A nanobody against ribosomal protein uS19 of Ehrlichia canis

A lysine stood out at this site on uS19, a protein of the small ribosomal subunit of Ehrlichia canis: the starting nanobody met it with three hydrogen bonds. Every structure and binding effect described here was computed, not measured.

Target: MSRSIKKPPFCAPHVLRLVNKAVAQNKLNSIINIHSRSSVILNKFIGLTFGVYNGKTYVPVKVNDNMVGRKFGEFSPTRRYTGHVGDKKVSRK

Starting nanobody: QVQLQESGGGLVQPGGSLRLSCTASESIDSLFQIGWYRQISGKERELVARILTVLDEIDYSDSVKGRFTITRDNTKNTVYLQMNSLKRGDTAVYYCNAYLMRRGRGQDIWGQGTQVTVSS

In silico complex, binder last:
């Protein structure tokens, strides 16, 4: 296997730019809305609050140490589906 | 609490150089911004140069671009402002500033200020 299986943690460049922009505007206390569910939570982000989009809303995620290294999407669940797929119209109304 | 300790101010002739130092009590990488502001007598405090540490972007005010250089030494938790080709208009109190998260809140931390006087 080539070195491609040892990729560094991915954080989308636009997430980094949004954080930098919030810093430049003195707005680190504000929620930073992002769409990148697959970006890894960096140690630098501890204490920040991100609004992580889940397909419908931005779920507020306040980063702590235990989240570092995990992905933002883990903390902004998409709507849960049951075994009945009960959110679709099944048979009778 | 993060503390900032400045040094390097003084009196210098026009065209001269000074180097300011600012040492933080913790790693520069734990800060979101560190840099220098100045207050020219009778004016509001203005940005001189700063490092935005997430992407290591450096902002300079237009008035110092090309003459001042901000650098960092992570092993010493220190940022430097090399000020070359100093002009009388650069006379000011220079303040080190950091911006960081503390207890879930963004906070500015300021140094005590160091006087730079450019006079013939």
């Amino acid at each position: 296997m080539s070195r491609s299986i040892k990729k560094p943690p991915f954080c989308a460049p636009h997430v980094l730019r949004l954080v930098n922009k919030a810093v430049a505007q003195n707005k680190l206390n504000s929620i930073i809305n992002i769409h990148s569910r697959s970006s890894v939570i960096l140690n630098k982000f501890i204490g920040l609050t991100f609004g992580v989009y889940n397909g419908k809303t931005y779920v507020p995620v306040k980063v702590n140490d235990n989240m570092v290294g995990r992905k933002f999407g883990e903390f902004s669940p998409t709507r849960r589906y049951t075994g009945h797929v009960g959110d679709k119209k099944v048979s009778r109304k | 609490q993060v503390q900032l300790q400045e040094s390097g101010g003084g009196l210098v002739q026009p065209g001269g150089s000074l180097r300011l130092s600012c040492t933080a009590s913790e790693s520069i990488d734990s800060l979101f911004q560190i840099g220098w502001y100045r207050q020219i007598s009778g004016k509001e405090r203005e940005l001189v140069a700063r490092i935005l540490t997430v992407l290591d972007e450096i902002d300079y005010s237009d008035s110092v671009k090309g003459r001042f250089t901000i650098t960092r030494d992570n092993t010493k938790n220190t940022v430097y402002l090399q000020m070359n080709s100093l002009k009388r208009g650069d006379t000011a109190v220079y303040y080190c500033n950091a911006y960081l998260m503390r207890r879930g809140r963004g906070q500015d931390i300021w140094g005590q200020g160091t006087q730079v006087t450019v006079s013939s």

Numbering runs sequentially along each chain, without an antibody scheme. The lysine, target K44, bonded to binder T53 and the backbones of D29 and L31. In CDR1, binder F32 lay against target V19, V23, L28, K44 and L48. CDR2 followed the target helix from L16 to A24, while CDR3 reached the N26–N29 loop and G47. Each candidate carried one swap in the binder and was compared with the template, the best design so far.

1. G106R was classed as neutral for predicted affinity. This CDR3 glycine had made a backbone hydrogen bond to target N29, and arginine bonded to target N26 instead. One polar contact apparently paid for the other, and the template stayed.

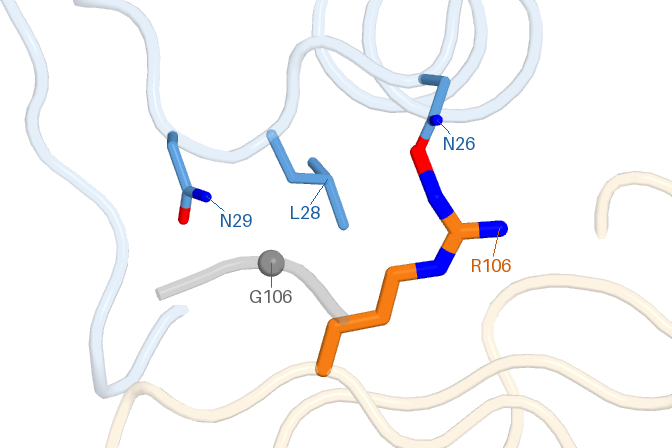
G106R near target N26, L28 and N29, with the old side chain gray, the new one orange and target residues blue, as in all close-ups. Only one of the repeated predictions is pictured each time, with dashes for its possible hydrogen bonds; the text counts only contacts that most of the models share.

2. G106F left predicted binding about where it was. The ring settled against target L28, and binder L52 picked up target A24, but the N29 bond went and binder M101 lost L28. This looked like another even trade, and glycine remained.

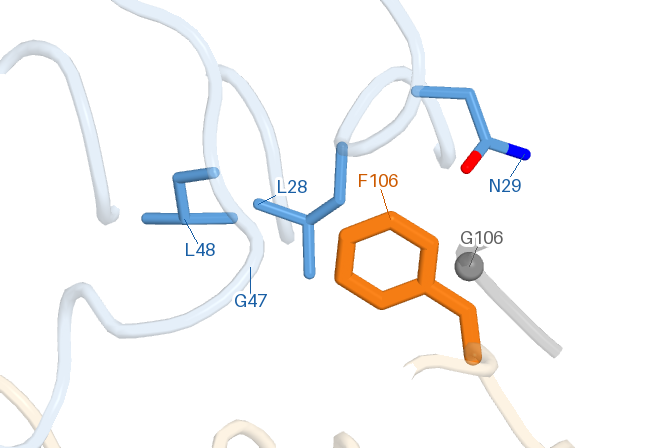
G106F with target L28, N29, G47 and L48.

3. All told, the L31I variant was predicted to bind far more weakly. Binder L31 had bonded to target K44 through its backbone; with isoleucine, no reliable complex emerged. Branching close to the main chain may have disturbed CDR1, although the contacts did not explain so large a loss.

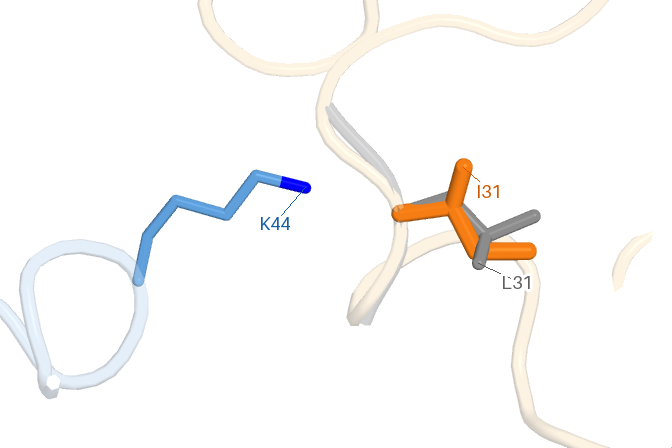
L31I laid onto the template's pose, beside target K44.

4. By the model's reckoning, R50W made a much weaker binder. The CDR2 arginine had rested against target A24, whereas the tryptophan variant could not be placed with confidence. A broad, rigid ring may have fitted poorly where a flexible, charged chain had lain.

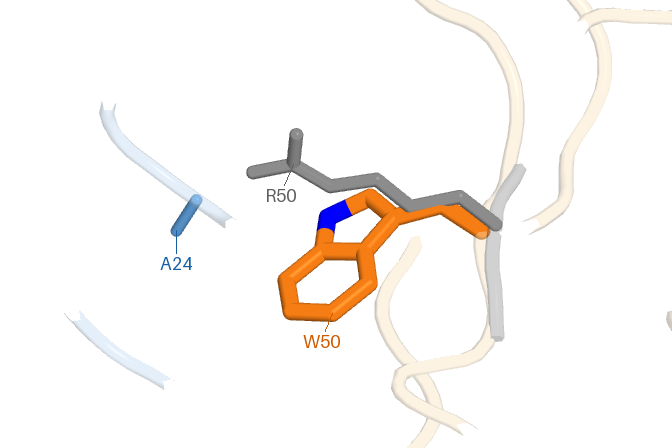
R50W laid onto the template's pose, beside target A24.

5. L31R was a steep predicted regression, again leaving the binding mode uncertain. Arginine could in principle have kept the backbone bond to target K44, but brought like charge near it. Since uncharged isoleucine also fared badly, leucine's shape probably mattered to the loop.

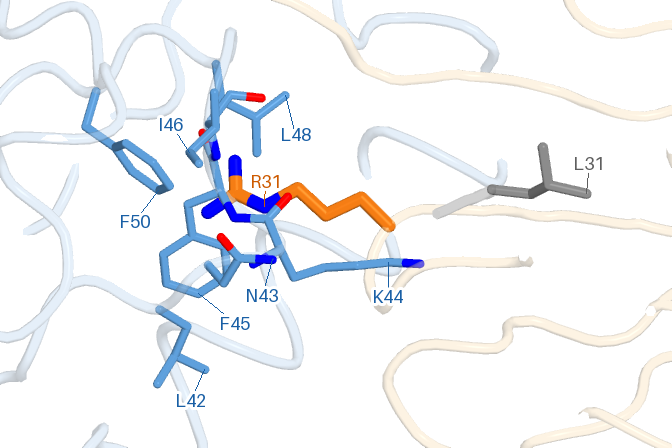
L31R laid onto the template's pose, with target L42 to I46, L48 and F50.

6. R50Y fell into the strongly affinity-reducing class of predictions. No dependable arrangement replaced the one in which arginine touched target A24. Both aromatics had now done poorly here, suggesting a need for arginine's flexibility or charge.

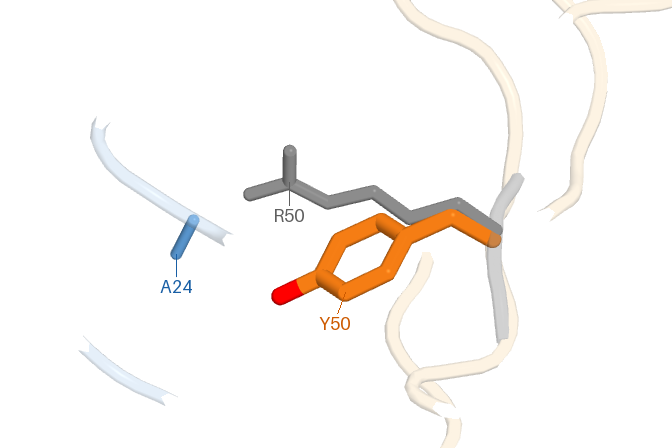
R50Y laid onto the template's pose, beside target A24.

7. The consequence of G104Y was stronger predicted binding. This CDR3 glycine had only grazed target N29 and G47. Tyrosine lay against G47, where the absence of a side chain lets a ring approach the backbone, and binder V54 gained a backbone hydrogen bond to target N20. Covering that bare surface plausibly helped, and this candidate became the template.

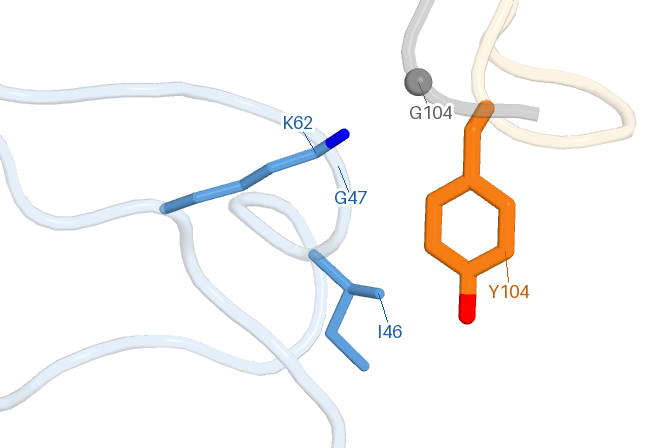
G104Y with target I46, G47 and K62.

8. L55R, on the new template, was expected to bind far more weakly. The CDR2 leucine had covered target L16 and R17, with its backbone bonded to N20; the arginine variant found no convincing placement. Trading a compact hydrophobic group for a positive charge beside R17 was a likely cause.

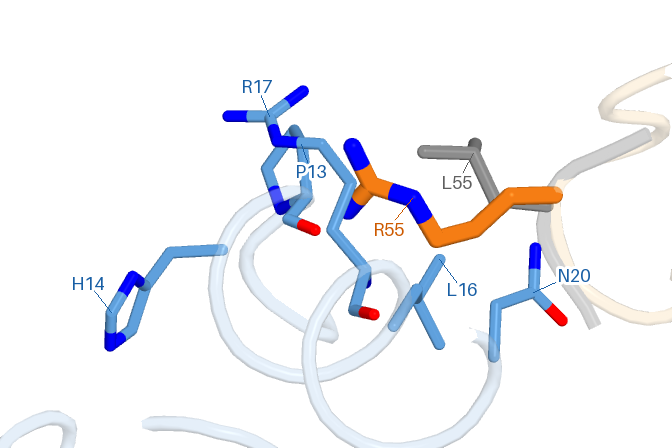
L55R laid onto the template's pose, with target P13, H14, L16, R17 and N20.

9. The model rated D29F far below the template. Binder D29 had made a backbone hydrogen bond to target K44, and with phenylalanine the pose became unreliable. The aspartate may have shaped CDR1 or offered a favorable charge to this basic target.

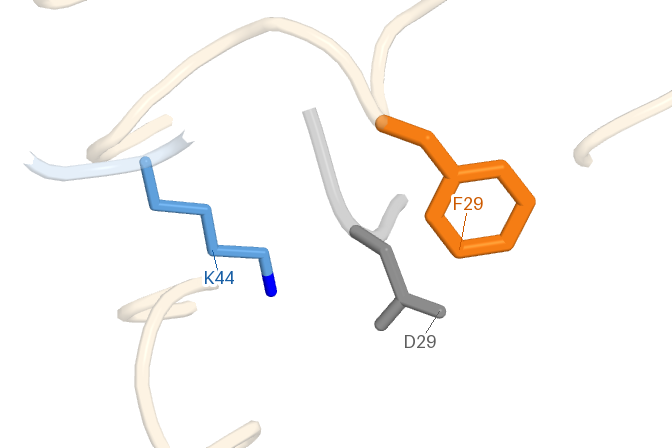
D29F beside target K44.

10. V54Y marked a large step back in predicted binding. The CDR2 valine had nestled among target L16, V19 and K44 while its backbone bonded to N20. Tyrosine gave no trustworthy complex, probably because the ring was too bulky for that space.

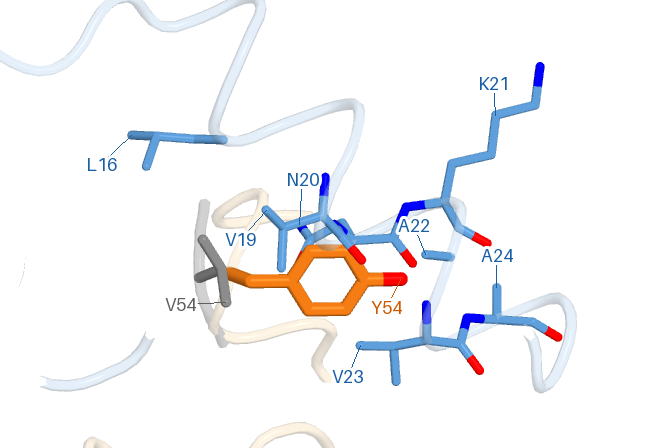
V54Y laid onto the template's pose, with target L16 and V19 to A24.

11. L55Y was classed as sharply lowering predicted affinity. Leucine's hold on target L16 and R17 gave way to an unresolved binding mode. Tyrosine is uncharged, so repulsion could not explain both losses here; a poor fit of larger side chains could.

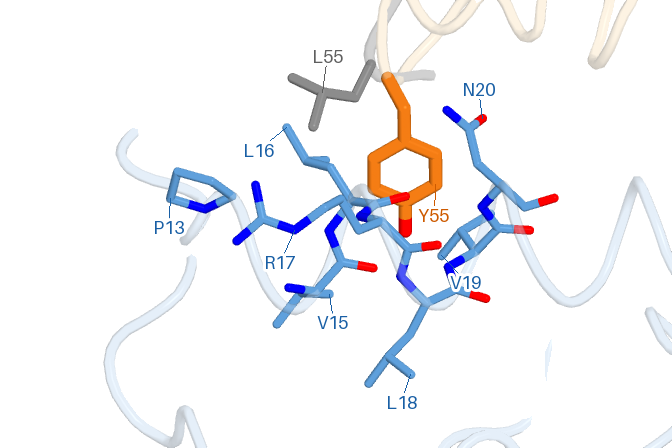
L55Y laid onto the template's pose, with target P13 and V15 to N20.

12. V54L strengthened predicted binding. Leucine touched the same target residues as valine, L16, V19 and K44, and kept the backbone bond to N20. The contacts alone did not explain the gain, but one more carbon may have filled the space without tyrosine's crowding. The swap joined G104Y in the template.

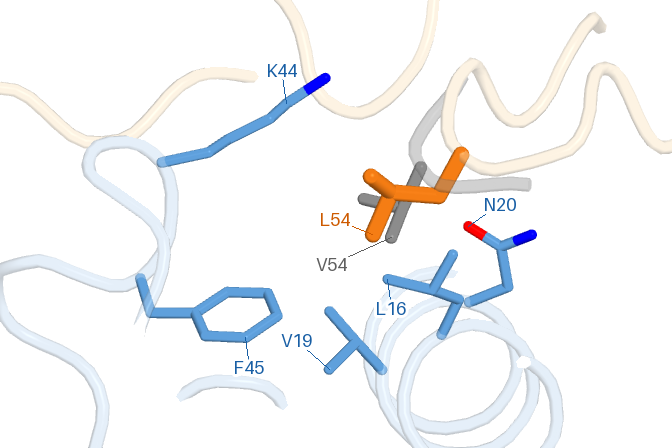
V54L with target L16, V19, N20, K44 and F45.

13. On balance, the L52R variant was modelled as binding far more weakly. The CDR2 leucine had sat against target N20 and V23, whereas arginine merely brushed N20 and A24. Binder L54 gained contact with N20, but F32 lost target L48 and E57 lost its bond to N20. A charged chain seemed a poor partner for the helix's nonpolar face.

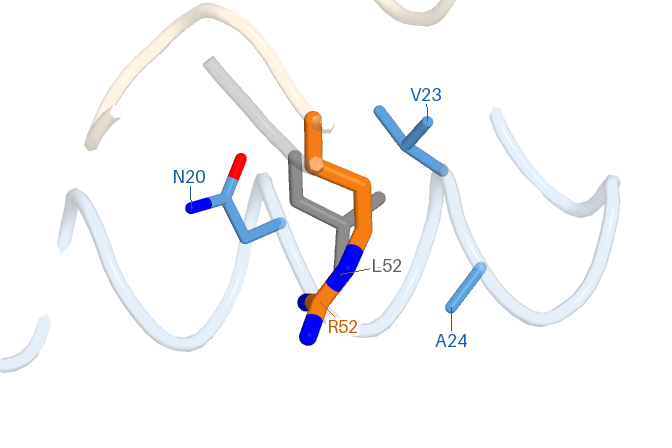
L52R with target N20, V23 and A24.

14. By the model's estimate, G106P made a stronger binder. Glycine by now scarcely reached target N29, while proline pressed against both L28 and N29. Binder Y99 gained contact with target N26 and a hydrogen bond to the L28 backbone, though F32 lost target L48. Phenylalanine had reached L28 on the starting template without benefit, so proline may also have helped by stiffening CDR3. The swap was carried forward.

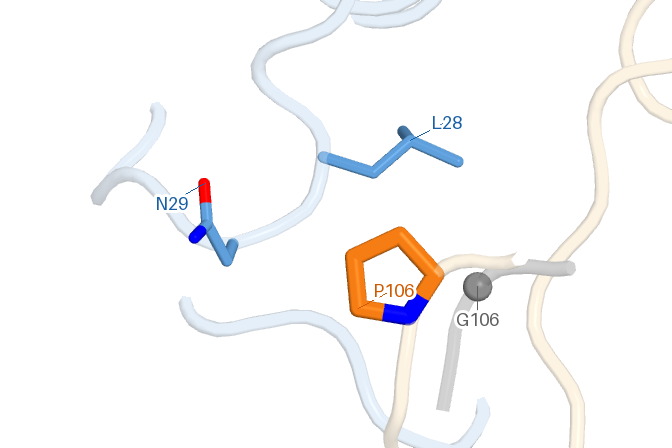
G106P with target L28 and N29.

15. E57L brought no real change in predicted binding. The CDR2 glutamate had hydrogen-bonded to target N20, which leucine only skimmed. That bond was apparently worth little, as often holds where water can substitute. The template was unchanged.

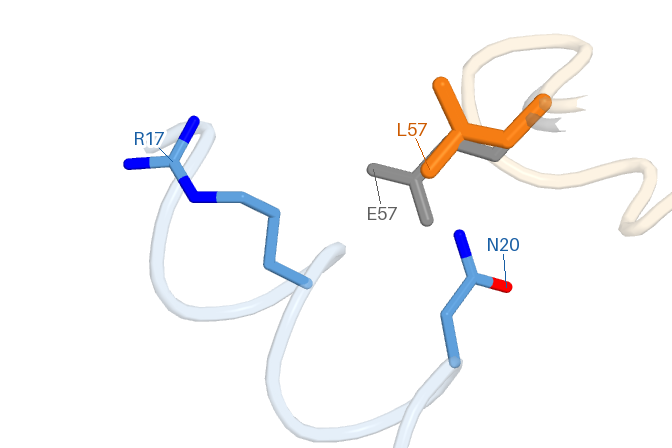
E57L with target R17 and N20.

16. E57T was judged neutral for computed affinity. Threonine also gave up the bond and hardly met target N20, while binder L55 regained contact with target R17. Position 57 appeared tolerant, and glutamate stayed.

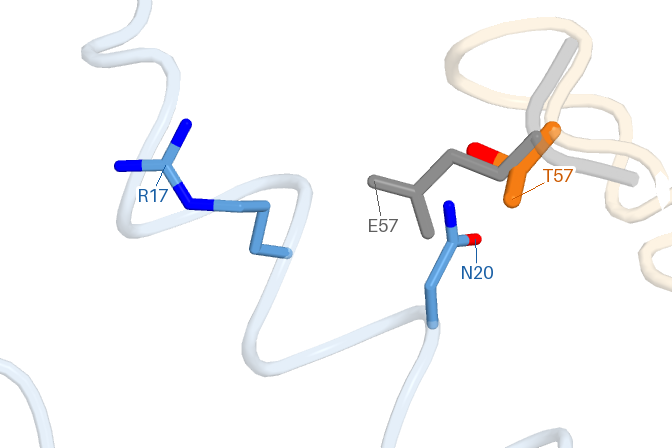
E57T with target R17 and N20.

17. L54K greatly weakened predicted binding. Leucine had lain against target L16 and V19, its backbone bonded to N20, and the lysine variant had no credible pose. Pushing a charge into that nonpolar space, near target K44, was presumably costly.

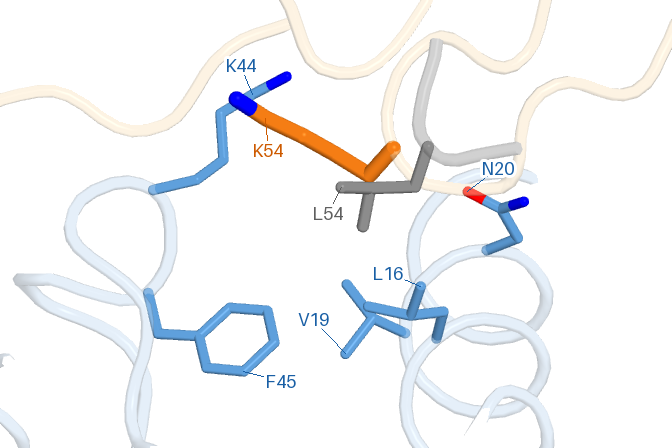
L54K laid onto the template's pose, with target L16, V19, N20, K44 and F45.

18. Overall, the L55S variant was predicted to bind more weakly. Serine hydrogen-bonded to target N20 but gave up leucine's contact with L16. Binder L54 also lost L16, and both L54 and E57 lost their bonds to N20. One new bond apparently could not replace the hydrophobic cover, so the template stood.

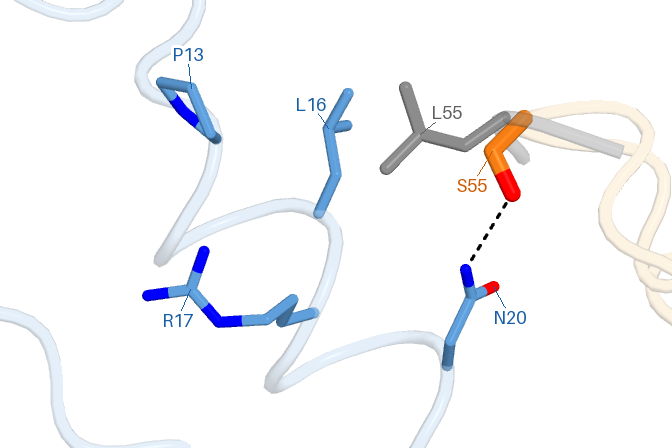
L55S with target P13, L16, R17 and N20.

The best design was V54L+G104Y+G106P. It was predicted to bind far better than the start, with a confidently modelled interface in which binder Y104 reached target I46, G47 and K62.

Final nanobody: QVQLQESGGGLVQPGGSLRLSCTASESIDSLFQIGWYRQISGKERELVARILTLLDEIDYSDSVKGRFTITRDNTKNTVYLQMNSLKRGDTAVYYCNAYLMRRYRPQDIWGQGTQVTVSS

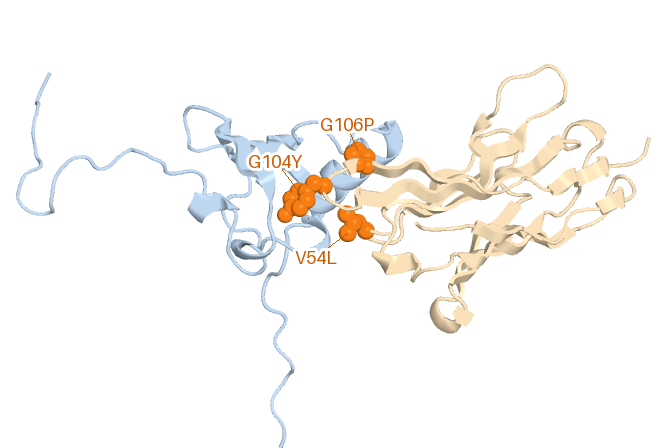
The final complex, with the target pale blue, the binder pale orange and side chains differing from the start as orange spheres.

The predictions favored medium-sized aliphatic side chains along the target's L16–V23 helix face, with leucine at binder positions 52, 54 and 55. Positive charge was disfavored at all three, tyrosine at 54 and 55, and serine at 55. They also favored keeping D29 and L31, whose backbones held target K44, and R50 rather than an aromatic beside target A24. Binder F32, T53, Y99 and M101 carried much of the remaining interface but were never varied.

The room for gain in CDR3 lay at its glycines: an aromatic ring at 104 to cover target G47, and proline at 106 against target L28 and N29. Binder position 57 accepted leucine or threonine without benefit. On these predictions, the target preferred snug nonpolar cover, with the hydrogen bonds around K44 left intact, over added positive charge or bulk along its helix.